Researcher: A tryptophan on one strand of the target, a DUF6984 family protein from Aureibaculum, lies against several side chains of this nanobody.

The target sequence is MKPIRDLTKEEIELTTYLLSLIPEFDVEIPKKAWTMDDEEMGSISFDLEGKAEFGEVLIQAEYEDTDGVTVLITLTEDKGGNLFELDFWKTDFTKLIEYPKPEKINQENDNN

The starting nanobody is QVQLQESGGGLVQAGGSLRLSCAASGTTSRILATGWYRQAPGKEREFVAAITLLGNTLYADSVKGRFTISRDNAKNTVYLQMNSLKPEDTAVYYCAVWGPGGSGPGRPYYWGQGTQVTVSS

Backbone model:
């Protein structure tokens, strides 16, 4: 059974920020998620019942952790249009040291 | 589940070029990013390059300007063009894909079997 929990303040802030970058996207952020088994990279799933199906990538962004290692951040939706996962891929597969703050995020397709 | 097959490795002289391929099959619609890693004898596996689903590219500092990662979506294949090769680039090169974890157990990523690149002086 997955350990369902409330989102942390940091998870809410990051998800809210990422959604603000998506024009005309009207999705409610769930109150609960579970932590994925991803070597403590910090990924969470919003699929509490395990019945949703991956649909599409909503946004991808980059974050440099405090050890200088790049983390790829991906927010996805399921086929029903609800949030599916907030995924972190730290490129050396080590633990996430500092949770990404919105001001430190680089968008994939908007590198101004 | 995704299966990965690397190819394109071989022996090349310093200054030469090789192009590696990583062909993906299976549930490839679930791939969020594809990366290349390498491991030399007696060393830990290290990141080389990655390309995201939306097309952004990442490179390790040691290969910037010499290696280029690209993707052919019609063939579900990611390429690593390696130019200006050095003996220090000698390693087994592995591709890896990152995908959504879903509701099931297990890791959200998969590795290929590797392809040997040997750069001689």
């Amino acid at each position: 059974m997955k350990p369902i929990r409330d989102l942390t303040k940091e998870e809410i802030e990051l998800t809210t920020y990422l959604l603000s970058l998506i024009p005309e996207f009207d999705v409610e952020i769930p109150k609960k998620a579970w932590t994925m088994d991803d070597e403590e990279m910090g990924s969470i799933s919003f699929d509490l019942e395990g019945k949703a199906e991956f649909g599409e990538v909503l946004i991808q962004a980059e974050y440099e952790d405090t050890d200088g290692v790049t983390v790829l951040i991906t927010l996805t939706e399921d086929k029903g249009g609800n949030l599916f996962e907030l995924d972190f891929w730290k490129t050396d597969f080590t633990k996430l040291i500092e949770y990404p703050k919105p001001e430190k995020i680089n968008q994939e397709n908007d590198n101004n | 589940q995704v299966q990965l097959q690397e190819s394109g490795g071989g022996l090349v002289q310093a200054g030469g070029s090789l192009r590696l391929s990583c062909a993906a099959s299976g549930t490839t619609s679930r791939i969020l990013a594809t990366g290349w890693y390498r491991q030399a004898p007696g060393k830990e596996r290290e990141f080389v390059a990655a390309i995201t689903l939306l097309g952004n590219t990442l490179y390790a500092d040691s290969v910037k300007g010499r290696f280029t990662i690209s993707r052919d979506n019609a063939k579900n294949t990611v390429y690593l063009q390696m130019n200006s090769l050095k003996p220090e680039d000698t390693a087994v090169y592995y591709c890896a894909v990152w995908g959504p974890g879903g509701s099931g157990p297990g890791r959200p990523y998969y590795w290929g079997q590797g392809t040997q690149v040997t750069v001689s002086s």

What surrounds that tryptophan?

Modeller: It is W89, numbering sequentially along each chain rather than by an antibody scheme, and binder residues A33, Y37, A50 and W98 meet it. All structures here, and all verdicts on binding, are computed rather than measured. Each mutant is built on the best design so far and compared with it.

Researcher: Binder S29 and R30, in CDR1, only graze target F54. Can I order S29G with R30K without worrying about losing binding?

Modeller: Yes, binding is predicted to hold steady. Both replacements still just brush F54, so little seems at stake. Neither swap is kept.

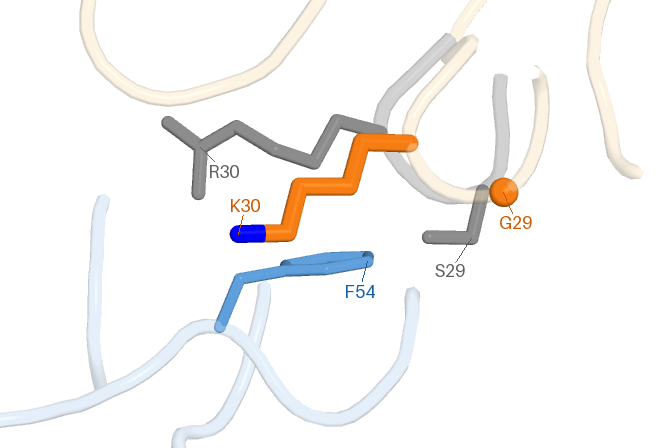
S29G and R30K near target F54, with old side chains gray, new ones orange and target residues blue. Only one of the repeated predictions is pictured each time, with dashes for its possible hydrogen bonds; some don't hold up in repeat predictions, and the text doesn't count them.

Researcher: In CDR2, L54 rests against target V57 and Q60, and its backbone hydrogen-bonds to Q60. Would L54R hurt the binder's grip?

Modeller: Yes, predicted binding weakens. Arginine retains those contacts and adds a hydrogen bond to the V57 backbone, so the contacts don't explain the drop.

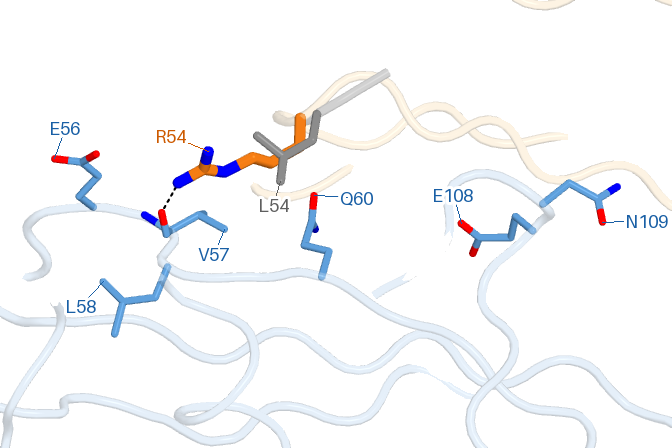
L54R beside target V57 and Q60.

Researcher: CDR1's A33 touches target W89. Is binding worse or better with A33W?

Modeller: Worse, in the prediction. Tryptophan reaches target L72 as well, but binder L32 loses target Q60 and T74, and binder T52 loses L72. The large ring probably crowds its neighbours.

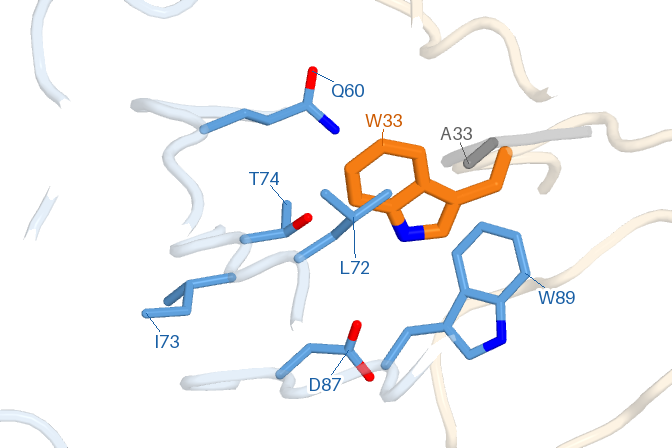
A33W among target L72, T74 and W89.

Researcher: Back to the leucine on target V57 and Q60: what happens when the binder carries L54N?

Modeller: Binding is expected to deteriorate. Asparagine hardly reaches Q60, and the backbone bond goes. A polar amide seems a poor substitute for leucine's nonpolar packing.

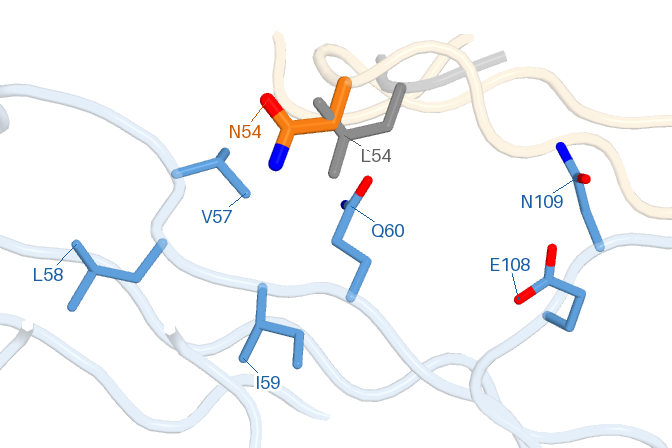
L54N near target V57, I59 and Q60.

Researcher: In CDR3, G102's backbone bonds to target E85, and Y109 leans on target F93. Characterise the effect of G102L with Y109G.

Modeller: Unfavourable: modelled binding suffers. The binder shifts, neither position holds a contact, and its G101 also loses E85. Either the missing ring or a less flexible loop at 102 could be responsible.

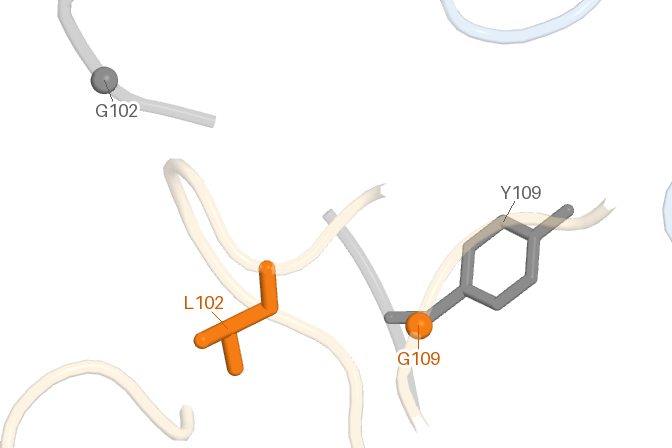
G102L and Y109G, with the old binder overlaid on the new pose.

Researcher: CDR3's S103 has no stable contact, unlike L54 on target V57 and Q60. Can I safely order L54N with S103W?

Modeller: No, predicted binding drops. The tryptophan finds no partner, asparagine only skims the surface, and binder L32 and T52 lose their bonds to Q60. L54N already fares worse alone and may suffice to explain this.

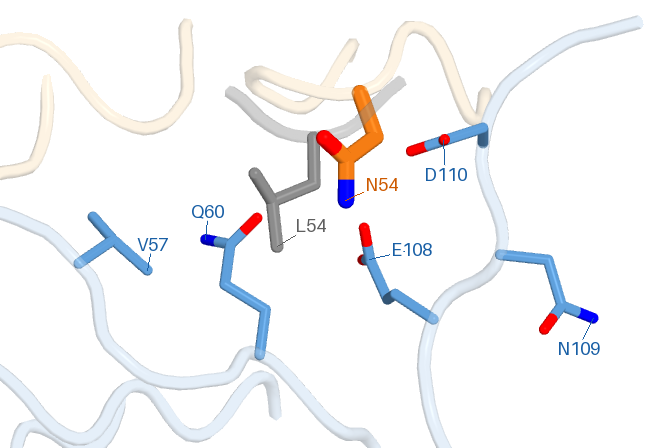
L54N near target Q60, E108 and N109.

Researcher: CDR1's L32 sits against target F54 and T74, and binder L54 against target V57 and Q60; both backbones bond to Q60. Would L32I with L54P hurt?

Modeller: Yes, computed binding weakens. Isoleucine keeps its contacts and adds V57, whereas proline loses V57 and the backbone bond. Proline, which lacks an amide hydrogen, is a plausible cause, though this mutant doesn't isolate it.

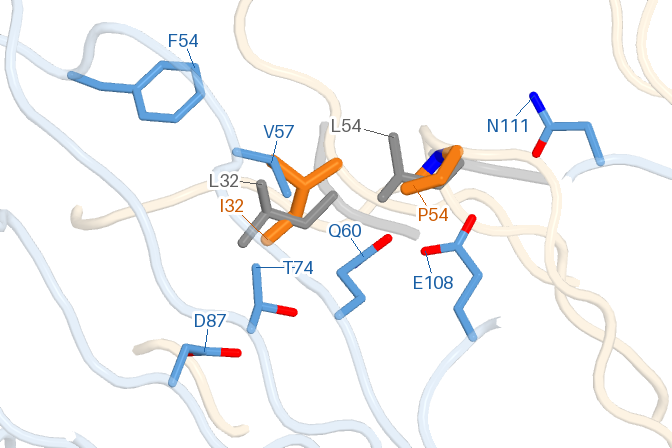
L32I and L54P with target F54, V57, Q60 and T74.

Researcher: In CDR3, P100 touches target F54 and G106 grazes target D37. Is binding worse or better with P100A and G106K?

Modeller: Predicted binding is better, and both carry forward. Alanine keeps F54 and lysine settles against D37. Binder P105 gains a backbone-to-backbone bond with D37, while binder R107 meets target D87 and forms a salt bridge with target E85. Positive charge probably suits this acidic patch, but neither swap can be credited alone.

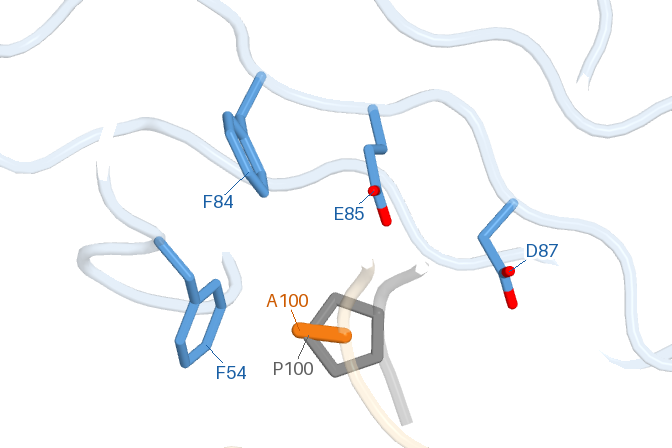
P100A near target F54, E85 and D87.

Researcher: Binder L54 now touches target V57, I59 and Q60, and binder Y109 still meets target F93. What happens with L54F and Y109W?

Modeller: Modelled binding deteriorates. Tryptophan adds target W89, but phenylalanine loses the backbone bond to Q60, and binder L32 leaves target F54. The larger rings may disturb the surrounding fit.

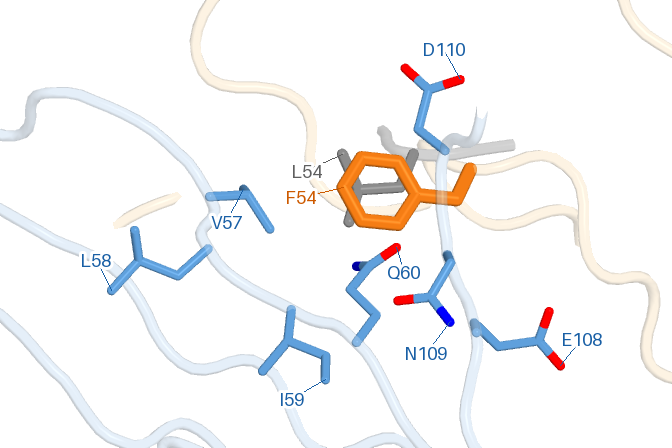
L54F beside target V57, I59 and Q60.

Researcher: CDR3's W98 contacts target M41, D87, F88, W89 and F93, and hydrogen-bonds to D87. How would you characterise W98S?

Modeller: Favourable: predicted binding improves, and the swap is kept. Serine touches only W89, and binder R107 loses its salt bridge to target E85, so the gain isn't obvious from the contacts. Binder Y109 now reaches W89, suggesting that less bulk lets neighbours settle closer.

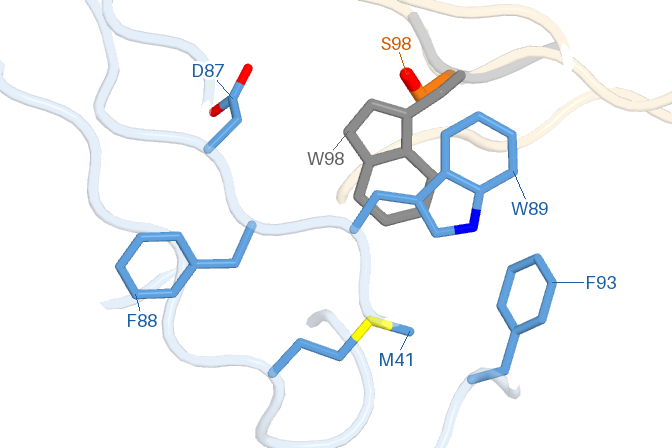
W98S among target M41, D87, W89 and F93.

Researcher: CDR3's G101 bonds through its backbone to target E85, and G104 brushes target W34. Can I order G101T with G104D without losing binding?

Modeller: No, binding is expected to drop. The binder docks differently, with threonine in faint contact and aspartate unengaged. The loop may need glycine's flexibility, or tolerate negative charge poorly near an acidic surface.

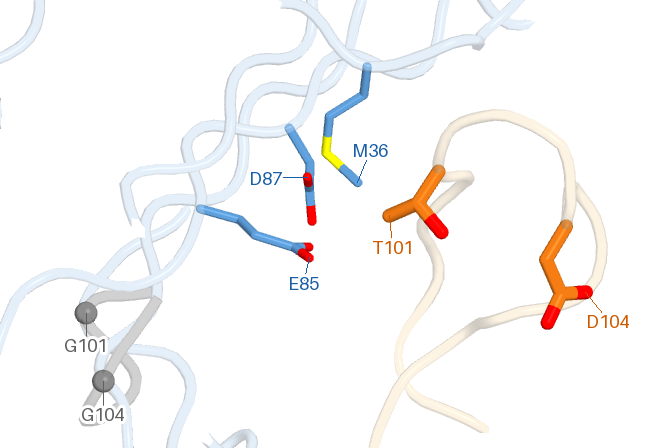
G101T and G104D near target M36, E85 and D87, with the old binder overlaid on the new pose.

Researcher: Binder S98 touches target W89, and A100 target F54. Would reverting both, with S98W and A100P, loosen the grip?

Modeller: Yes, in the prediction. Tryptophan regains its broad contacts, but binder Y109 loses W89 and binder L32 loses target D87. That again suggests bulk at 98 obstructs other residues.

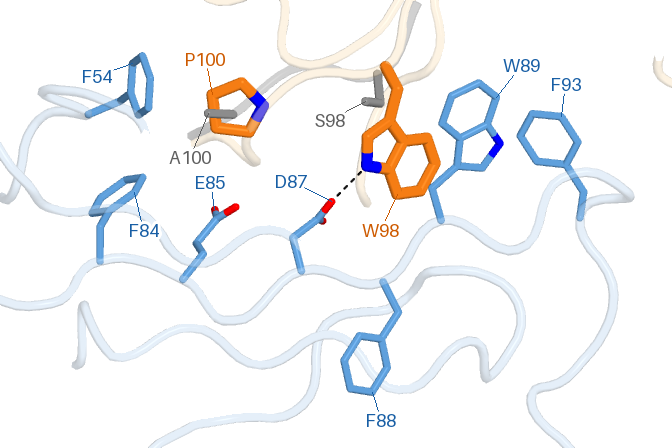
S98W and A100P with target F54, D87, W89 and F93.

Researcher: Binder L32 lies against target F54, T74 and D87, while G35, also in CDR1, grazes target W89. Is L32Q with G35T worse or better?

Modeller: Far worse for predicted binding. Threonine meets W89, but glutamine gives up leucine's packing and its backbone bond to target Q60. A polar group probably fits poorly there, though threonine could contribute.

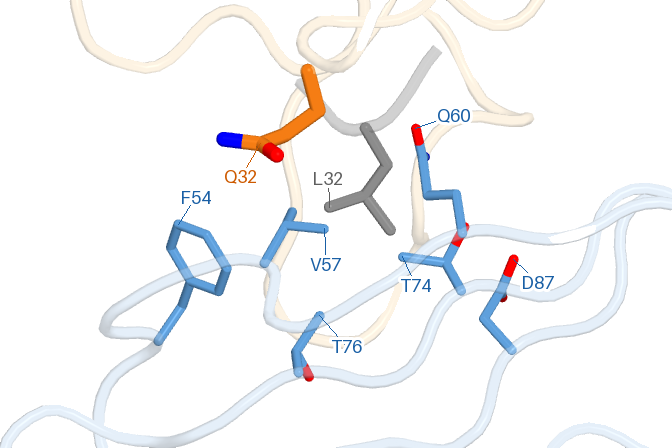
L32Q near target F54, V57, Q60 and T74.

Researcher: With L32 in that same niche and G101 bonded to target E85, what happens when the binder carries L32I and G101P?

Modeller: Computed binding deteriorates sharply. The binder sits differently, with proline on target W89 and F93 and isoleucine scarcely touching target Q60. Isoleucine keeps its contacts in the earlier mutant, so I suspect proline distorts CDR3.

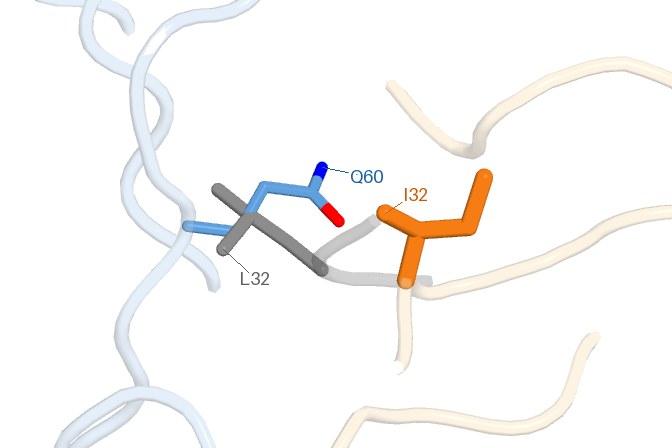
L32I near target Q60, with the old binder overlaid on the new pose.

Researcher: Binder S29 makes only glancing contact with target F54. Characterise S29W.

Modeller: Strongly unfavourable: predicted binding suffers greatly. The binding orientation changes and tryptophan has no lasting partner. Since glycine is tolerated, this position may need to stay small.

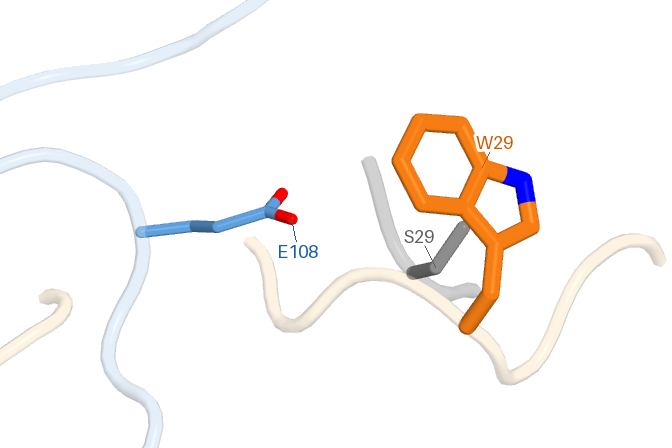
S29W near target E108, with the old binder overlaid on the new pose.

Researcher: Binder Y109 now rests on target M41, W89 and F93. Is Y109S safe to order?

Modeller: No, modelled binding drops. Serine holds none of them, and binder P105 and K106 lose target D37, although K106 finds other acidic partners. The aromatic ring probably anchors CDR3 on this hydrophobic patch.

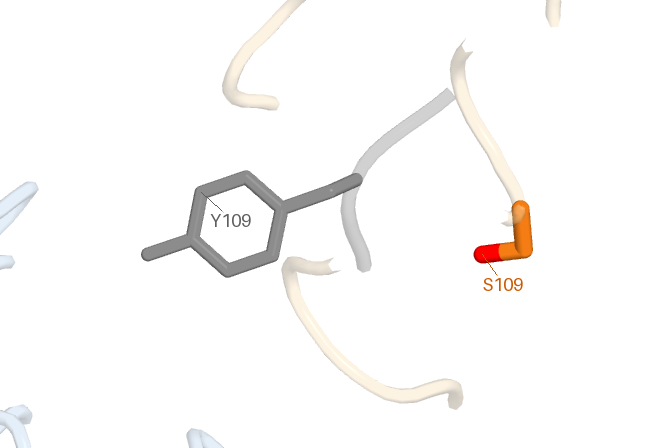
Y109S, with the old binder overlaid on the new pose.

Researcher: CDR2's L53 touches target V57, with a backbone bond to Q60. CDR3's R107 meets target M36, D37, D38 and D87. Would L53K with R107K hurt?

Modeller: No, predicted binding improves, and both are kept. K53 preserves leucine's contacts. K107 keeps the D37 backbone bond, D38 contact and D87 salt bridge, but loses M36. The contacts don't explain the gain; added positive charge may suit this acidic target.

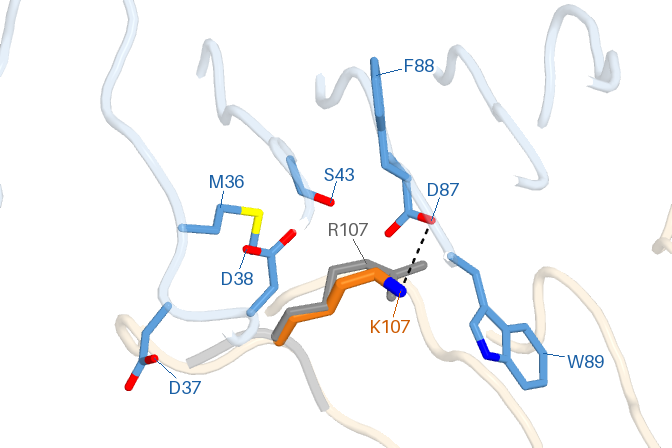
R107K among target M36, D37, D38 and D87.

Researcher: Binder L32 still meets target F54, T74 and D87, with a backbone bond to Q60, and binder G35 brushes target W89. Is binding worse or better with L32F and G35Q?

Modeller: Much worse, in the prediction. The binder has no reliable placement, so there are no new contacts to interpret. Both side chains grow, and either may overfill the space against the target's strands.

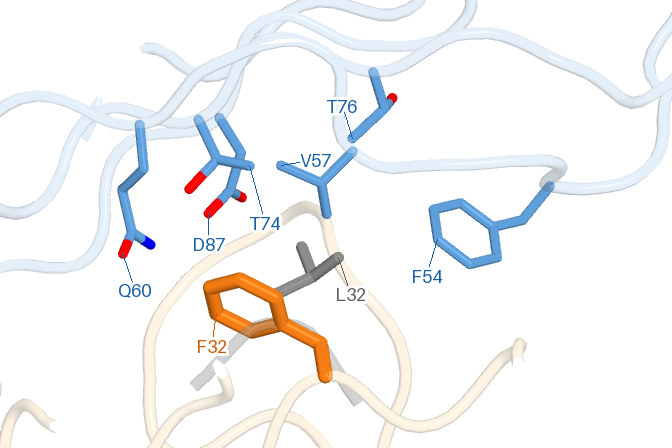
L32F near target F54, Q60, T74 and D87.

Researcher: CDR2's T52 touches target L72 and hydrogen-bonds to Q60, while CDR3's P105 pairs backbones with target D37. What happens with T52V and P105Y?

Modeller: Predicted binding stays about level. Valine keeps the packing but lacks the hydroxyl for that hydrogen bond. Tyrosine retains the backbone pairing and lies against target W34 and D37. Loss and gain may cancel, and neither swap is kept.

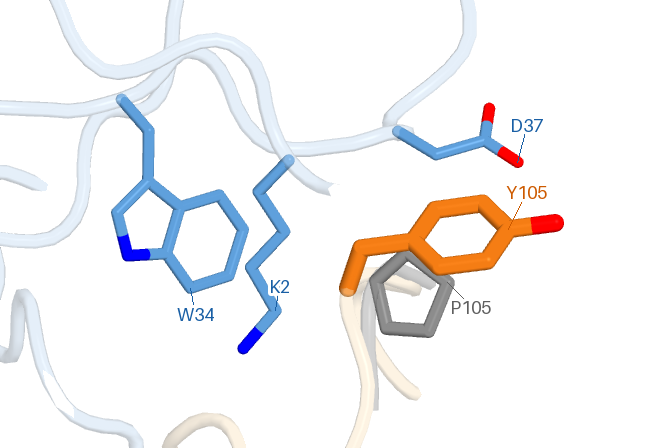
P105Y near target K2, W34 and D37.

Researcher: Which design comes out best overall?

Modeller: The one carrying L53K, W98S, P100A, G106K and R107K. It is predicted to bind far better than the starting nanobody, with a confidently modelled interface.

Its sequence is QVQLQESGGGLVQAGGSLRLSCAASGTTSRILATGWYRQAPGKEREFVAAITKLGNTLYADSVKGRFTISRDNAKNTVYLQMNSLKPEDTAVYYCAVSGAGGSGPKKPYYWGQGTQVTVSS

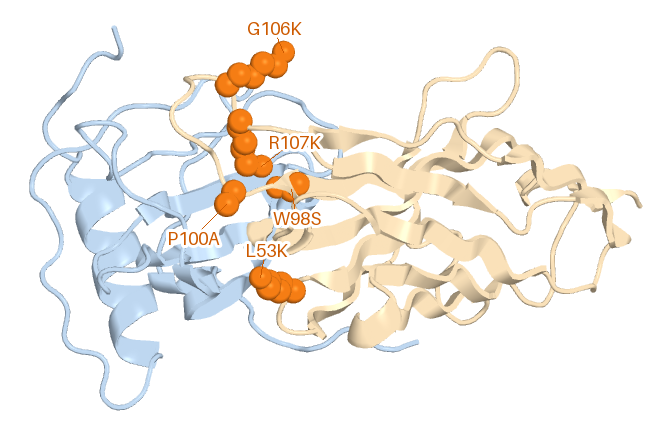
The final complex, with the target pale blue, the binder pale orange and side chains that differ from the start as orange spheres.

Researcher: So what does this target want from a binder?

Modeller: The predictions favour aromatic cover for the patch around target W89, T91 and F93, supplied by binder Y37, F47, Y109 and W111. Beside those rings, they favour small side chains at binder 33 and 98, and perhaps 35: tryptophan at 33 or 98 touches more of the target yet fares worse.

They also favour leucine at binder 32, against target F54 and T74, and at binder 54, against target V57 and I59, with both backbones bonded to target Q60. For the acidic patch at target D37, D38, E85 and D87, they favour a CDR3 offering backbone hydrogen bonds from G101 and position 105, plus positive side chains at 106 and 107.

They argue against bulk at binder 29, replacing L54 or removing the ring at 109. Replacing L32 or the CDR3 glycines at 101, 102 and 104 also looks risky, though that evidence comes only from paired swaps.